Tuning a minibinder against an Emiliania huxleyi phosphatase

The binder covered a surface where hydrophobic helical side chains lay among charged residues and loops. That surface belonged to a protein tyrosine phosphatase from Emiliania huxleyi, possibly one domain of a larger protein.

Target sequence: MSQASAATFSSTPQGHPFCLRVPLAKATANRCAGCGLDIRRHSREEVTDEQLLADDGKSSVVLPGELAVGSYKAALAVCREEHATNAVLNCAGYRLHAFLPATRAAFDRLRLESPPRLLDLEWEDSEAFRIPLEDLERGLAWASDRVRAGQMVLVNCAQGKSRSGTMAVAYVMRRLNLPVEEALTRVQQARPLVEPNSAFLEALRAFEGEIRAGGASLPAVLV

Starting binder, 65 residues: MDYGLTTTEKETIAIIFEEFYDELKDKSDEEIREYVYELLKDLYDEEKIQNMVNGHLDYFQANKR

Backbone model:
Amino acid sequence: MSQASAATFSSTPQGHPFCLRVPLAKATANRCAGCGLDIRRHSREEVTDEQLLADDGKSSVVLPGELAVGSYKAALAVCREEHATNAVLNCAGYRLHAFLPATRAAFDRLRLESPPRLLDLEWEDSEAFRIPLEDLERGLAWASDRVRAGQMVLVNCAQGKSRSGTMAVAYVMRRLNLPVEEALTRVQQARPLVEPNSAFLEALRAFEGEIRAGGASLPAVLV
Amino acid sequence: MDYGLTTTEKETIAIIFEEFYDELKDKSDEEIREYVYELLKDLYDEEKIQNMVNGHLDYFQANKR
């Protein structure tokens, strides 16, 4: 039987709220490290947004030296730090960073570098929004180029949950040749609040099909 | 009130009220609208800005101290 804390372990099919928020570091894509049950059988017991933690502004490292995920605050931190080795992939559109005049100029400097250290994608976190395939491929190609140049890429949106989580999952799928569920698990191990919306999960499954057909636009020699 | 805002518009206004809390907490509703207009006037038209503020203002006033 899997390791579990006394406070969160349960024999019921509802599972424990703790298991829903713990990265699956030691499990296969679908197994809870705390109780061994399929993670999708766990209760959707509400851990409130307050309990999931107010945004502390820290990035979550998904692939060391290569990829991190964060909220807008993580992107602000990159712009405020003199970390020439970092790049920002913003999935929430230009306007997300532009409303703070003190930081707009810093973000614009990153956009104007050659090659740019900041790329914007104009995604809405809505079940009605369809991620353009061109955006996904452009973001992945750009991020891979930044990584090959020795930079670490922070992928952000407003909260670091859905839009940036989706991009990070797609990156991991391509980079490590993983199916959607395993890539999602890997990203959630680093940042437990990552949760692509259902439309974005469908886009990731379509992208998985493209990878398997050998139609991916990224170079095969990324490693 | 809904006002037909996109996710990005709702996020932007929520972030502004969080980041500028100390500047906004003692302002009247009209003063808040003016303050936020100056932050957003290069990004949105005036009607959209007012809709964004009005969509968050009641929550802000009820949940500050």
């Amino acid at each position: 039987m899997s390791q579990a804390s006394a406070a969160t372990f349960s024999s019921t099919p509802q599972g424990h709220p703790f298991c829903l928020r713990v990265p699956l570091a030691k499990a296969t894509a679908n197994r809870c490290a705390g109780c061994g049950l399929d993670i999708r059988r766990h209760s959707r017991e509400e851990v409130t947004d307050e309990q999931l933690l107010a945004d502390d502004g820290k990035s979550s490292v998904v692939l060391p030296g290569e990829l991190a995920v964060g909220s807008y605050k993580a992107a602000l931190a990159v712009c405020r730090e003199e970390h020439a080795t970092n790049a920002v992939l913003n999935c929430a559109g230009y306007r997300l960073h532009a409303f703070l005049p003190a930081t707009r100029a810093a973000f614009d400097r990153l956009r104007l570098e050659s090659p740019p250290r900041l790329l914007d994608l104009e995604w809405e976190d809505s079940e009605a929004f369809r991620i353009p395939l061109e955006d996904l491929e452009r973001g992945l190609a750009w991020a891979s180029d930044r990584v090959r140049a020795g930079q670490m890429v922070l992928v952000n949106c407003a909260q670091g949950k859905s839009r940036s989580g989706t991009m990070a999952v797609a990156y991991v799928m391509r980079r490590l040749n993983l199916p959607v569920e395993e890539a999602l698990t890997r990203v959630q191990q680093a940042r437990p609040l990552v949760e692509p919306n259902s439309a974005f999960l469908e886009a990731l499954r379509a992208f998985e099909g493209e990878i398997r057909a050998g139609g991916a636009s990224l170079p095969a020699v990324l490693v | 009130m809904d006002y037909g805002l996109t996710t990005t518009e709702k996020e932007t206004i929520a972030i502004i009220f969080e980041e500028f809390y100390d500047e906004l907490k003692d302002k009247s509703d009209e003063e808040i609208r003016e303050y936020v207009y100056e932050l957003l006037k290069d990004l949105y038209d005036e009607e959209k800005i007012q809709n964004m503020v009005n969509g968050h203002l009641d929550y802000f006033q009820a949940n500050k101290r």

The binder's first helix ran from the target's Glu124, Asp125 and Arg163, across its Phe99, to its Tyr72, Lys73 and Leu100. The binder's second helix and the following loop met the target around Arg95 and Phe99. All structures and all gains or losses in binding were computed, and none was checked by experiment. Each candidate was made from and compared with the parent sequence, meaning the best binder up to that point.

The first candidate had glutamate in place of Thr7, and predicted binding was unchanged. Glutamate kept the backbone hydrogen bond to the target's Glu124 and still lay against its Asp125, but lost threonine's hydrogen bond to the Asp125 backbone. Binder Thr12 also left the target's Phe99. Neither loss carried a clear cost, and the parent sequence stayed.

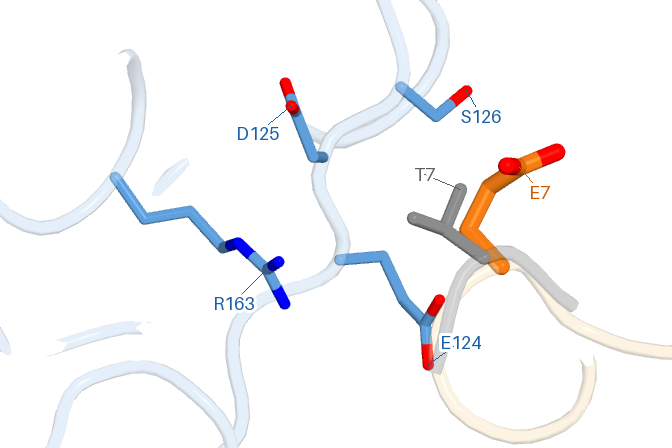
Glutamate in place of Thr7 near the target's Glu124 and Asp125, with the old side chain gray, the new one orange and target residues blue. Only one of the repeated predictions is pictured each time, with dashes for its possible hydrogen bonds; some don't hold up in repeat predictions, and the text doesn't count them.

Isoleucine in place of Thr12, valine in place of Ile13 and phenylalanine in place of Tyr35 together outperformed the parent sequence in silico. Thr12 had touched only the target's Phe99, whereas isoleucine, in a shifted pose, also reached Arg95 and Leu96. Better hydrophobic coverage was the likeliest explanation, since positions 13 and 35 made no lasting target contact, but no swap was tested alone. All three were carried forward.

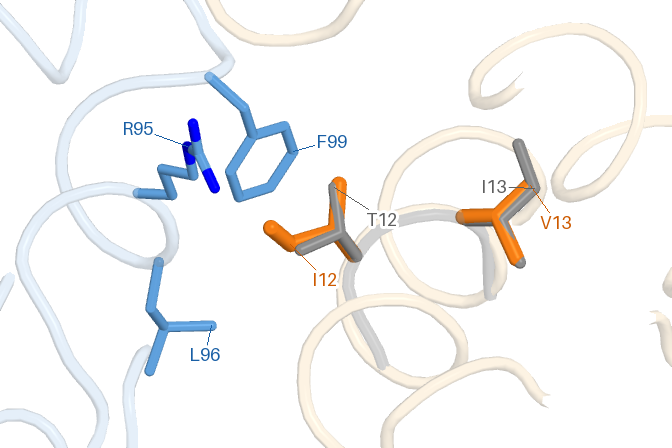
Isoleucine in place of Thr12 and valine in place of Ile13 by the target's Arg95, Leu96 and Phe99, with the old binder overlaid on the new pose.

With phenylalanine in place of Tyr44, leucine in place of Tyr59 and arginine in place of Lys64, the candidate scored level with the parent sequence. Phenylalanine rested against the target's Arg95 as tyrosine had, suggesting that the hydroxyl was dispensable. The other two positions stayed off the interface, and none of the swaps was kept.

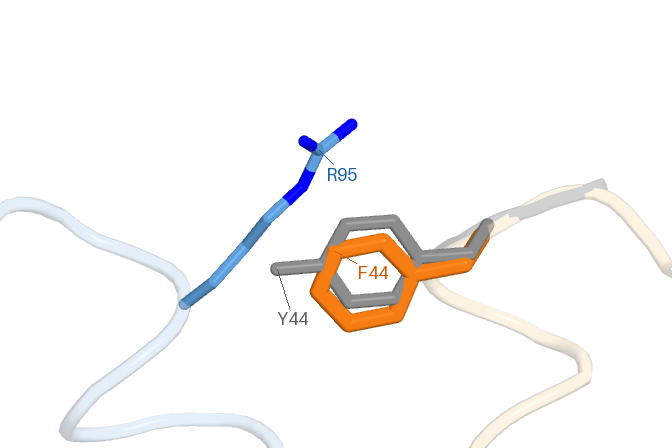
Phenylalanine in place of Tyr44 beside the target's Arg95.

Next came tyrosine in place of Asp22, glutamate in place of Asn63 and tyrosine in place of Arg65, which left predicted binding about the same. None of the original residues had engaged the target. The pose moved, but among the replacements only Glu63 grazed the target, at Lys26. The parent sequence was retained.

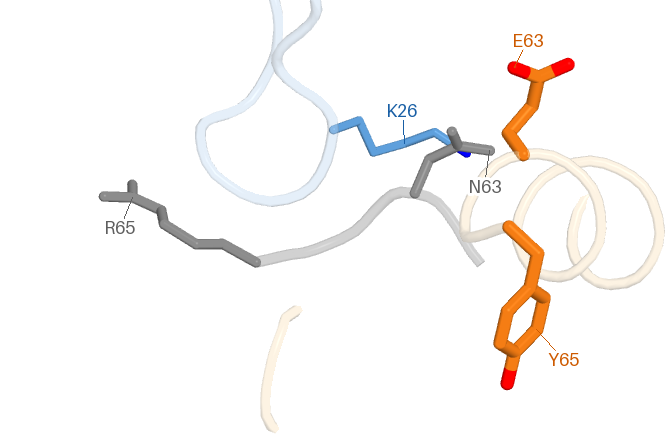
Glutamate in place of Asn63 and tyrosine in place of Arg65, with the target's Lys26 and the old binder overlaid on the new pose.

Valine in place of Ile16 made no clear difference in silico. The smaller branched side chain still met the target's Phe99 as the pose adjusted, so the extra carbon seemed unnecessary. With nothing gained, isoleucine stayed.

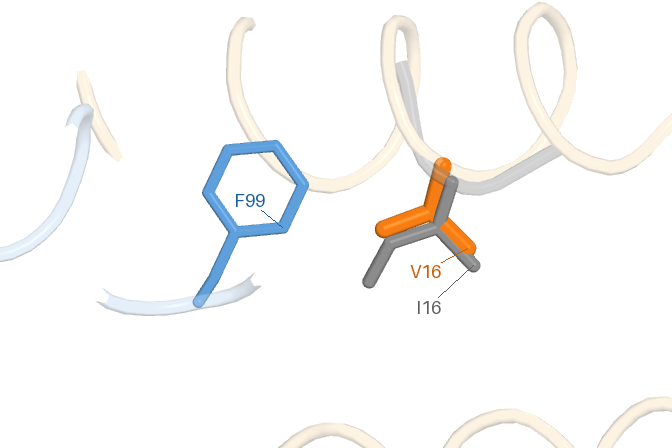
Valine in place of Ile16 next to the target's Phe99.

The modelled interface deteriorated with alanine in place of Glu19, methionine in place of Leu43 and glutamate in place of Tyr44. Alanine gave up a faint contact with the target's Leu100. Methionine still covered the target's Arg95, Ala98 and Phe99, but the backbone hydrogen bond to Arg95 disappeared. Glu44 traded ring packing for a salt bridge to that arginine, and binder Glu9 formed one too. Exposed ion pairs compete with water, which may be why they did not rescue this discarded candidate.

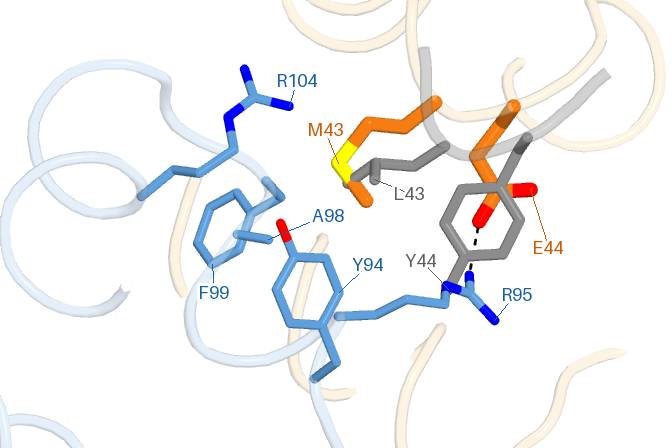
Methionine in place of Leu43 and glutamate in place of Tyr44 near the target's Arg95, Ala98 and Phe99.

A candidate with valine in place of Ile15, aspartate in place of Glu18 and lysine in place of Glu19 scored below the parent sequence. Valine still touched the target's Tyr72 and Phe99, and lysine leaned on its Leu100. The shorter aspartate, however, lost the salt bridge to the target's Lys73. That loss, the smaller side chain at 15 or the charge reversal at 19 could each have contributed. All were dropped.

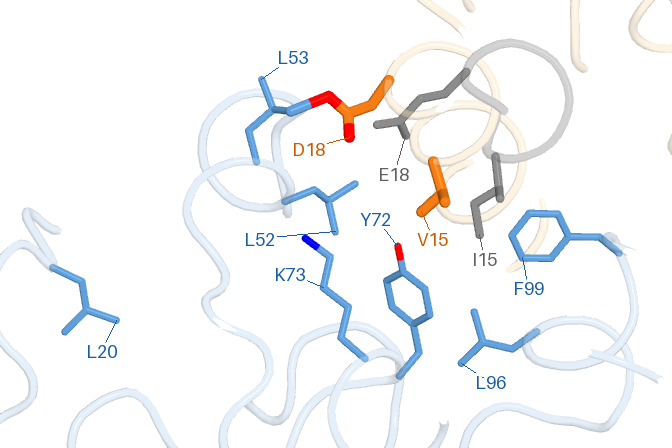
Valine in place of Ile15 and aspartate in place of Glu18 near the target's Tyr72, Lys73 and Phe99.

Phenylalanine in place of Ile12, asparagine in place of Glu19 and valine in place of Arg65 were predicted to diminish binding. Phe12 met the same target residues as isoleucine, and Asn19 gained a hydrogen bond to the target's Tyr72 and contact with its Phe99. Yet the pose shifted, and binder Leu40 and Leu43 both came off Phe99. The bulky ring may have propped the surfaces apart. The parent sequence stood.

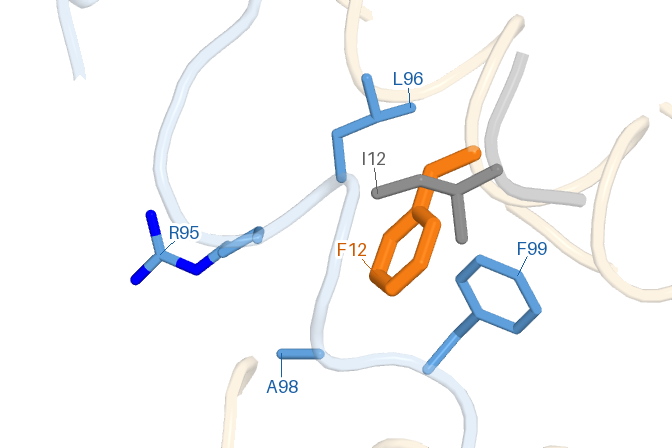
Phenylalanine in place of Ile12 among the target's Arg95, Leu96, Ala98 and Phe99.

Serine in place of Thr8, serine in place of Glu19 and lysine in place of Leu40 sharply reduced predicted binding. Thr8 had hydrogen-bonded to the target's Glu124, and Leu40 had lain against its Phe99. Putting a charge beside that ring could have been costly, but the rejected candidate could not be placed reliably, so its contacts offered no explanation.

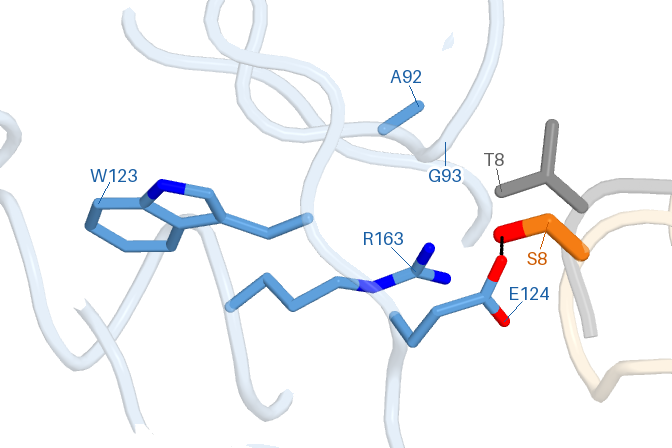
Serine in place of Thr8 near the target's Trp123, Glu124 and Arg163.

Valine in place of Glu11, isoleucine in place of Tyr21 and asparagine in place of Asp42 underperformed in silico. Valine kept contact with the target's Ala158 but could not form glutamate's salt bridge to Arg163. In the altered pose, binder Thr7 and Thr8 lost their backbone hydrogen bonds with the target's Glu124 and Asp125, suggesting that Glu11 had helped position this end of the helix. Asn42 also lost a marginal contact with the target's Arg104. Nothing was carried forward.

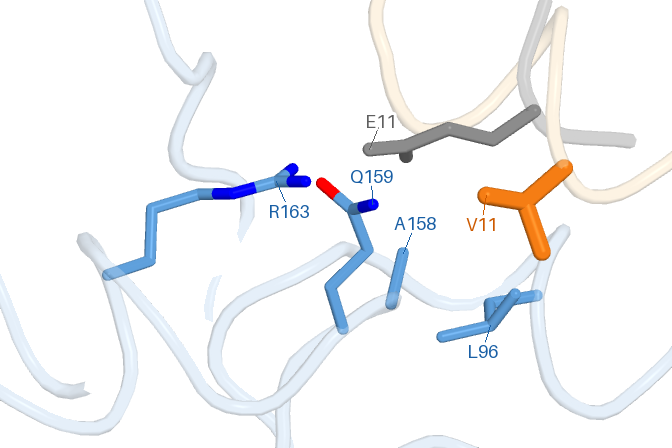
Valine in place of Glu11 beside the target's Ala158, Gln159 and Arg163.

Lysine in place of Glu11, phenylalanine in place of Leu43 and arginine in place of Tyr44 scored far below the parent sequence. No trustworthy pose emerged, and the candidate was set aside. Judging from the old contacts, positive charges would have faced the target's Arg163 and Arg95, while a larger ring might have crowded leucine's site.

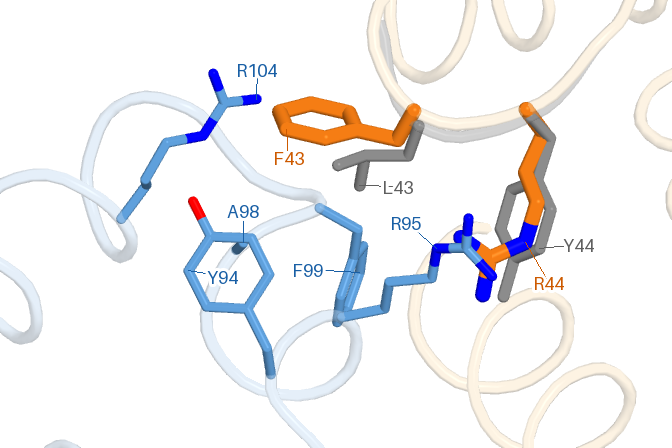
Phenylalanine in place of Leu43 and arginine in place of Tyr44, overlaid on the earlier pose near the target's Arg95, Ala98 and Phe99.

With arginine in place of Glu11, leucine in place of Phe17 and tyrosine in place of Arg65, predicted binding fell steeply. This candidate also lacked a dependable pose and was dropped. Of the three original residues, only Glu11 had held the target, so repulsion from the target's Arg163 was a plausible cause, although losing Phe17 could have disturbed the binder's fold.

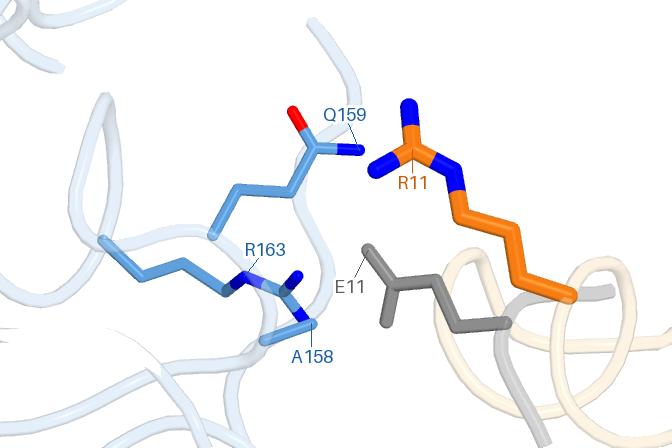
Arginine in place of Glu11, overlaid on the earlier pose near the target's Ala158, Gln159 and Arg163.

Glutamate in place of Ala14, leucine in place of Phe20 and methionine in place of Leu57 were predicted to boost binding. Leucine only brushed the target's Leu100, where phenylalanine had made fuller contact, and positions 14 and 57 remained off the interface. The contacts did not explain the gain. This became the parent sequence.

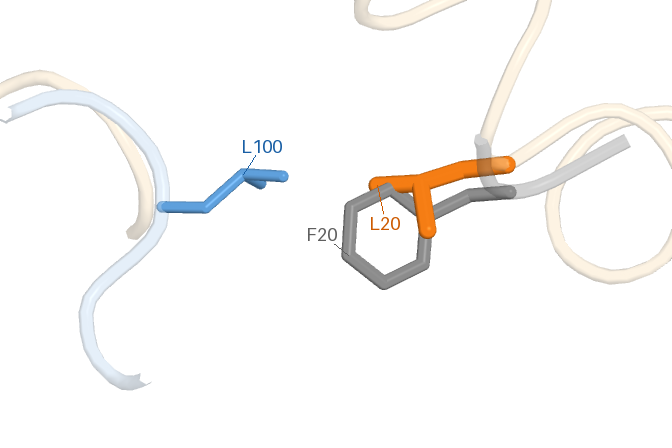
Leucine in place of Phe20 beside the target's Leu100.

Threonine in place of Ile15, isoleucine in place of Glu18 and histidine in place of Leu43 underperformed badly in silico. Threonine kept the target's Tyr72 but lost Phe99, and Ile18 exchanged a faint contact with the target's Lys73 for one with Tyr72. Histidine retained only Phe99, losing Ala98 and Arg95, including the backbone hydrogen bond. Binder Ile16, Leu39 and Tyr44 lost contacts too. More polar side chains at 15 and 43 probably suited this hydrophobic patch poorly, and the swaps were discarded.

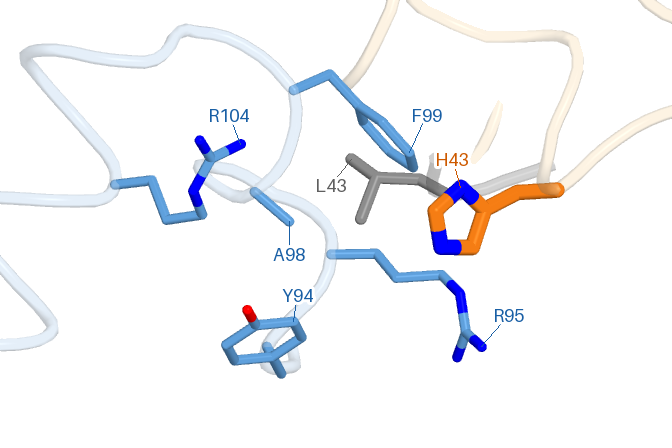
Histidine in place of Leu43 near the target's Arg95, Ala98 and Phe99.

Phenylalanine in place of His56 improved predicted binding. Neither side chain made steady contact with the target, though binder Glu19 settled against the target's Leu100 and binder Leu40 left its Phe99. The effect was presumably indirect, perhaps through packing within the binder. The swap was kept.

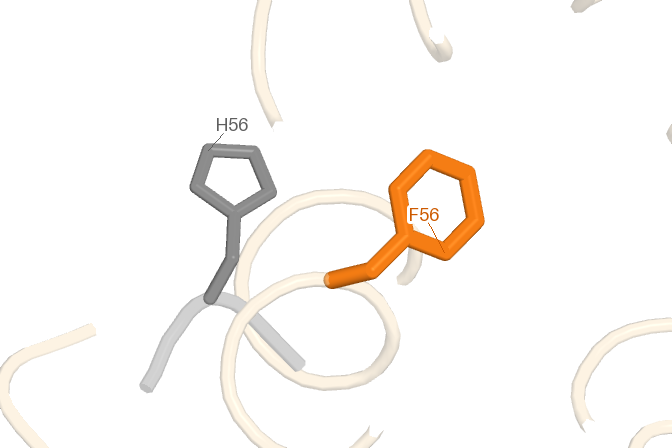
Phenylalanine in place of His56, with no target residue close enough to be drawn.

That candidate was the best overall, scoring far above the start with a confidently predicted interface. It carried Ile12, Val13, Glu14, Leu20, Phe35, Phe56 and Met57.

Final binder: MDYGLTTTEKEIVEIIFEELYDELKDKSDEEIREFVYELLKDLYDEEKIQNMVNGFMDYFQANKR

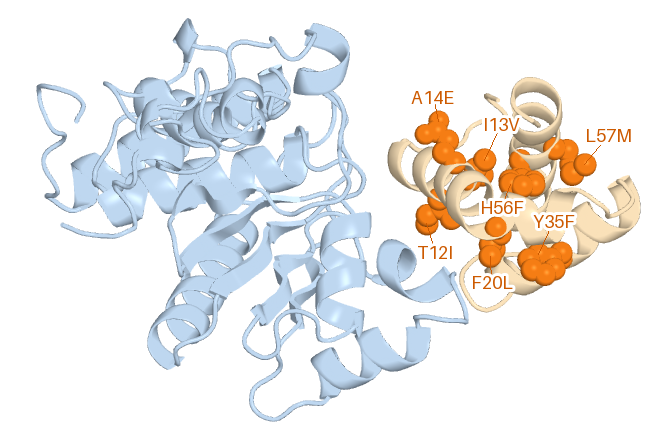
The final complex, with the target pale blue, the binder pale orange and side chains that differ from the start as orange spheres.

Overall, the predictions favored medium-sized aliphatic side chains around the target's Phe99: isoleucine at binder positions 12 and 15, isoleucine or valine at 16, and leucine at 43. An aromatic ring at 44 suited the target's Arg95. Around this core they favored keeping binder Thr8 by the target's Glu124, Glu11 by its Arg163, Glu18 by its Lys73 and Glu19 by its Tyr72 and Leu100. Position 7 was more forgiving, and phenylalanine at 56 helped from outside the interface.

The predictions disfavored positive charge at 11, charged residues at 40 or 44, bulky rings at 12 or 43, and smaller or more polar residues at 15. Those swaps all came in combinations, so each warning remained an inference.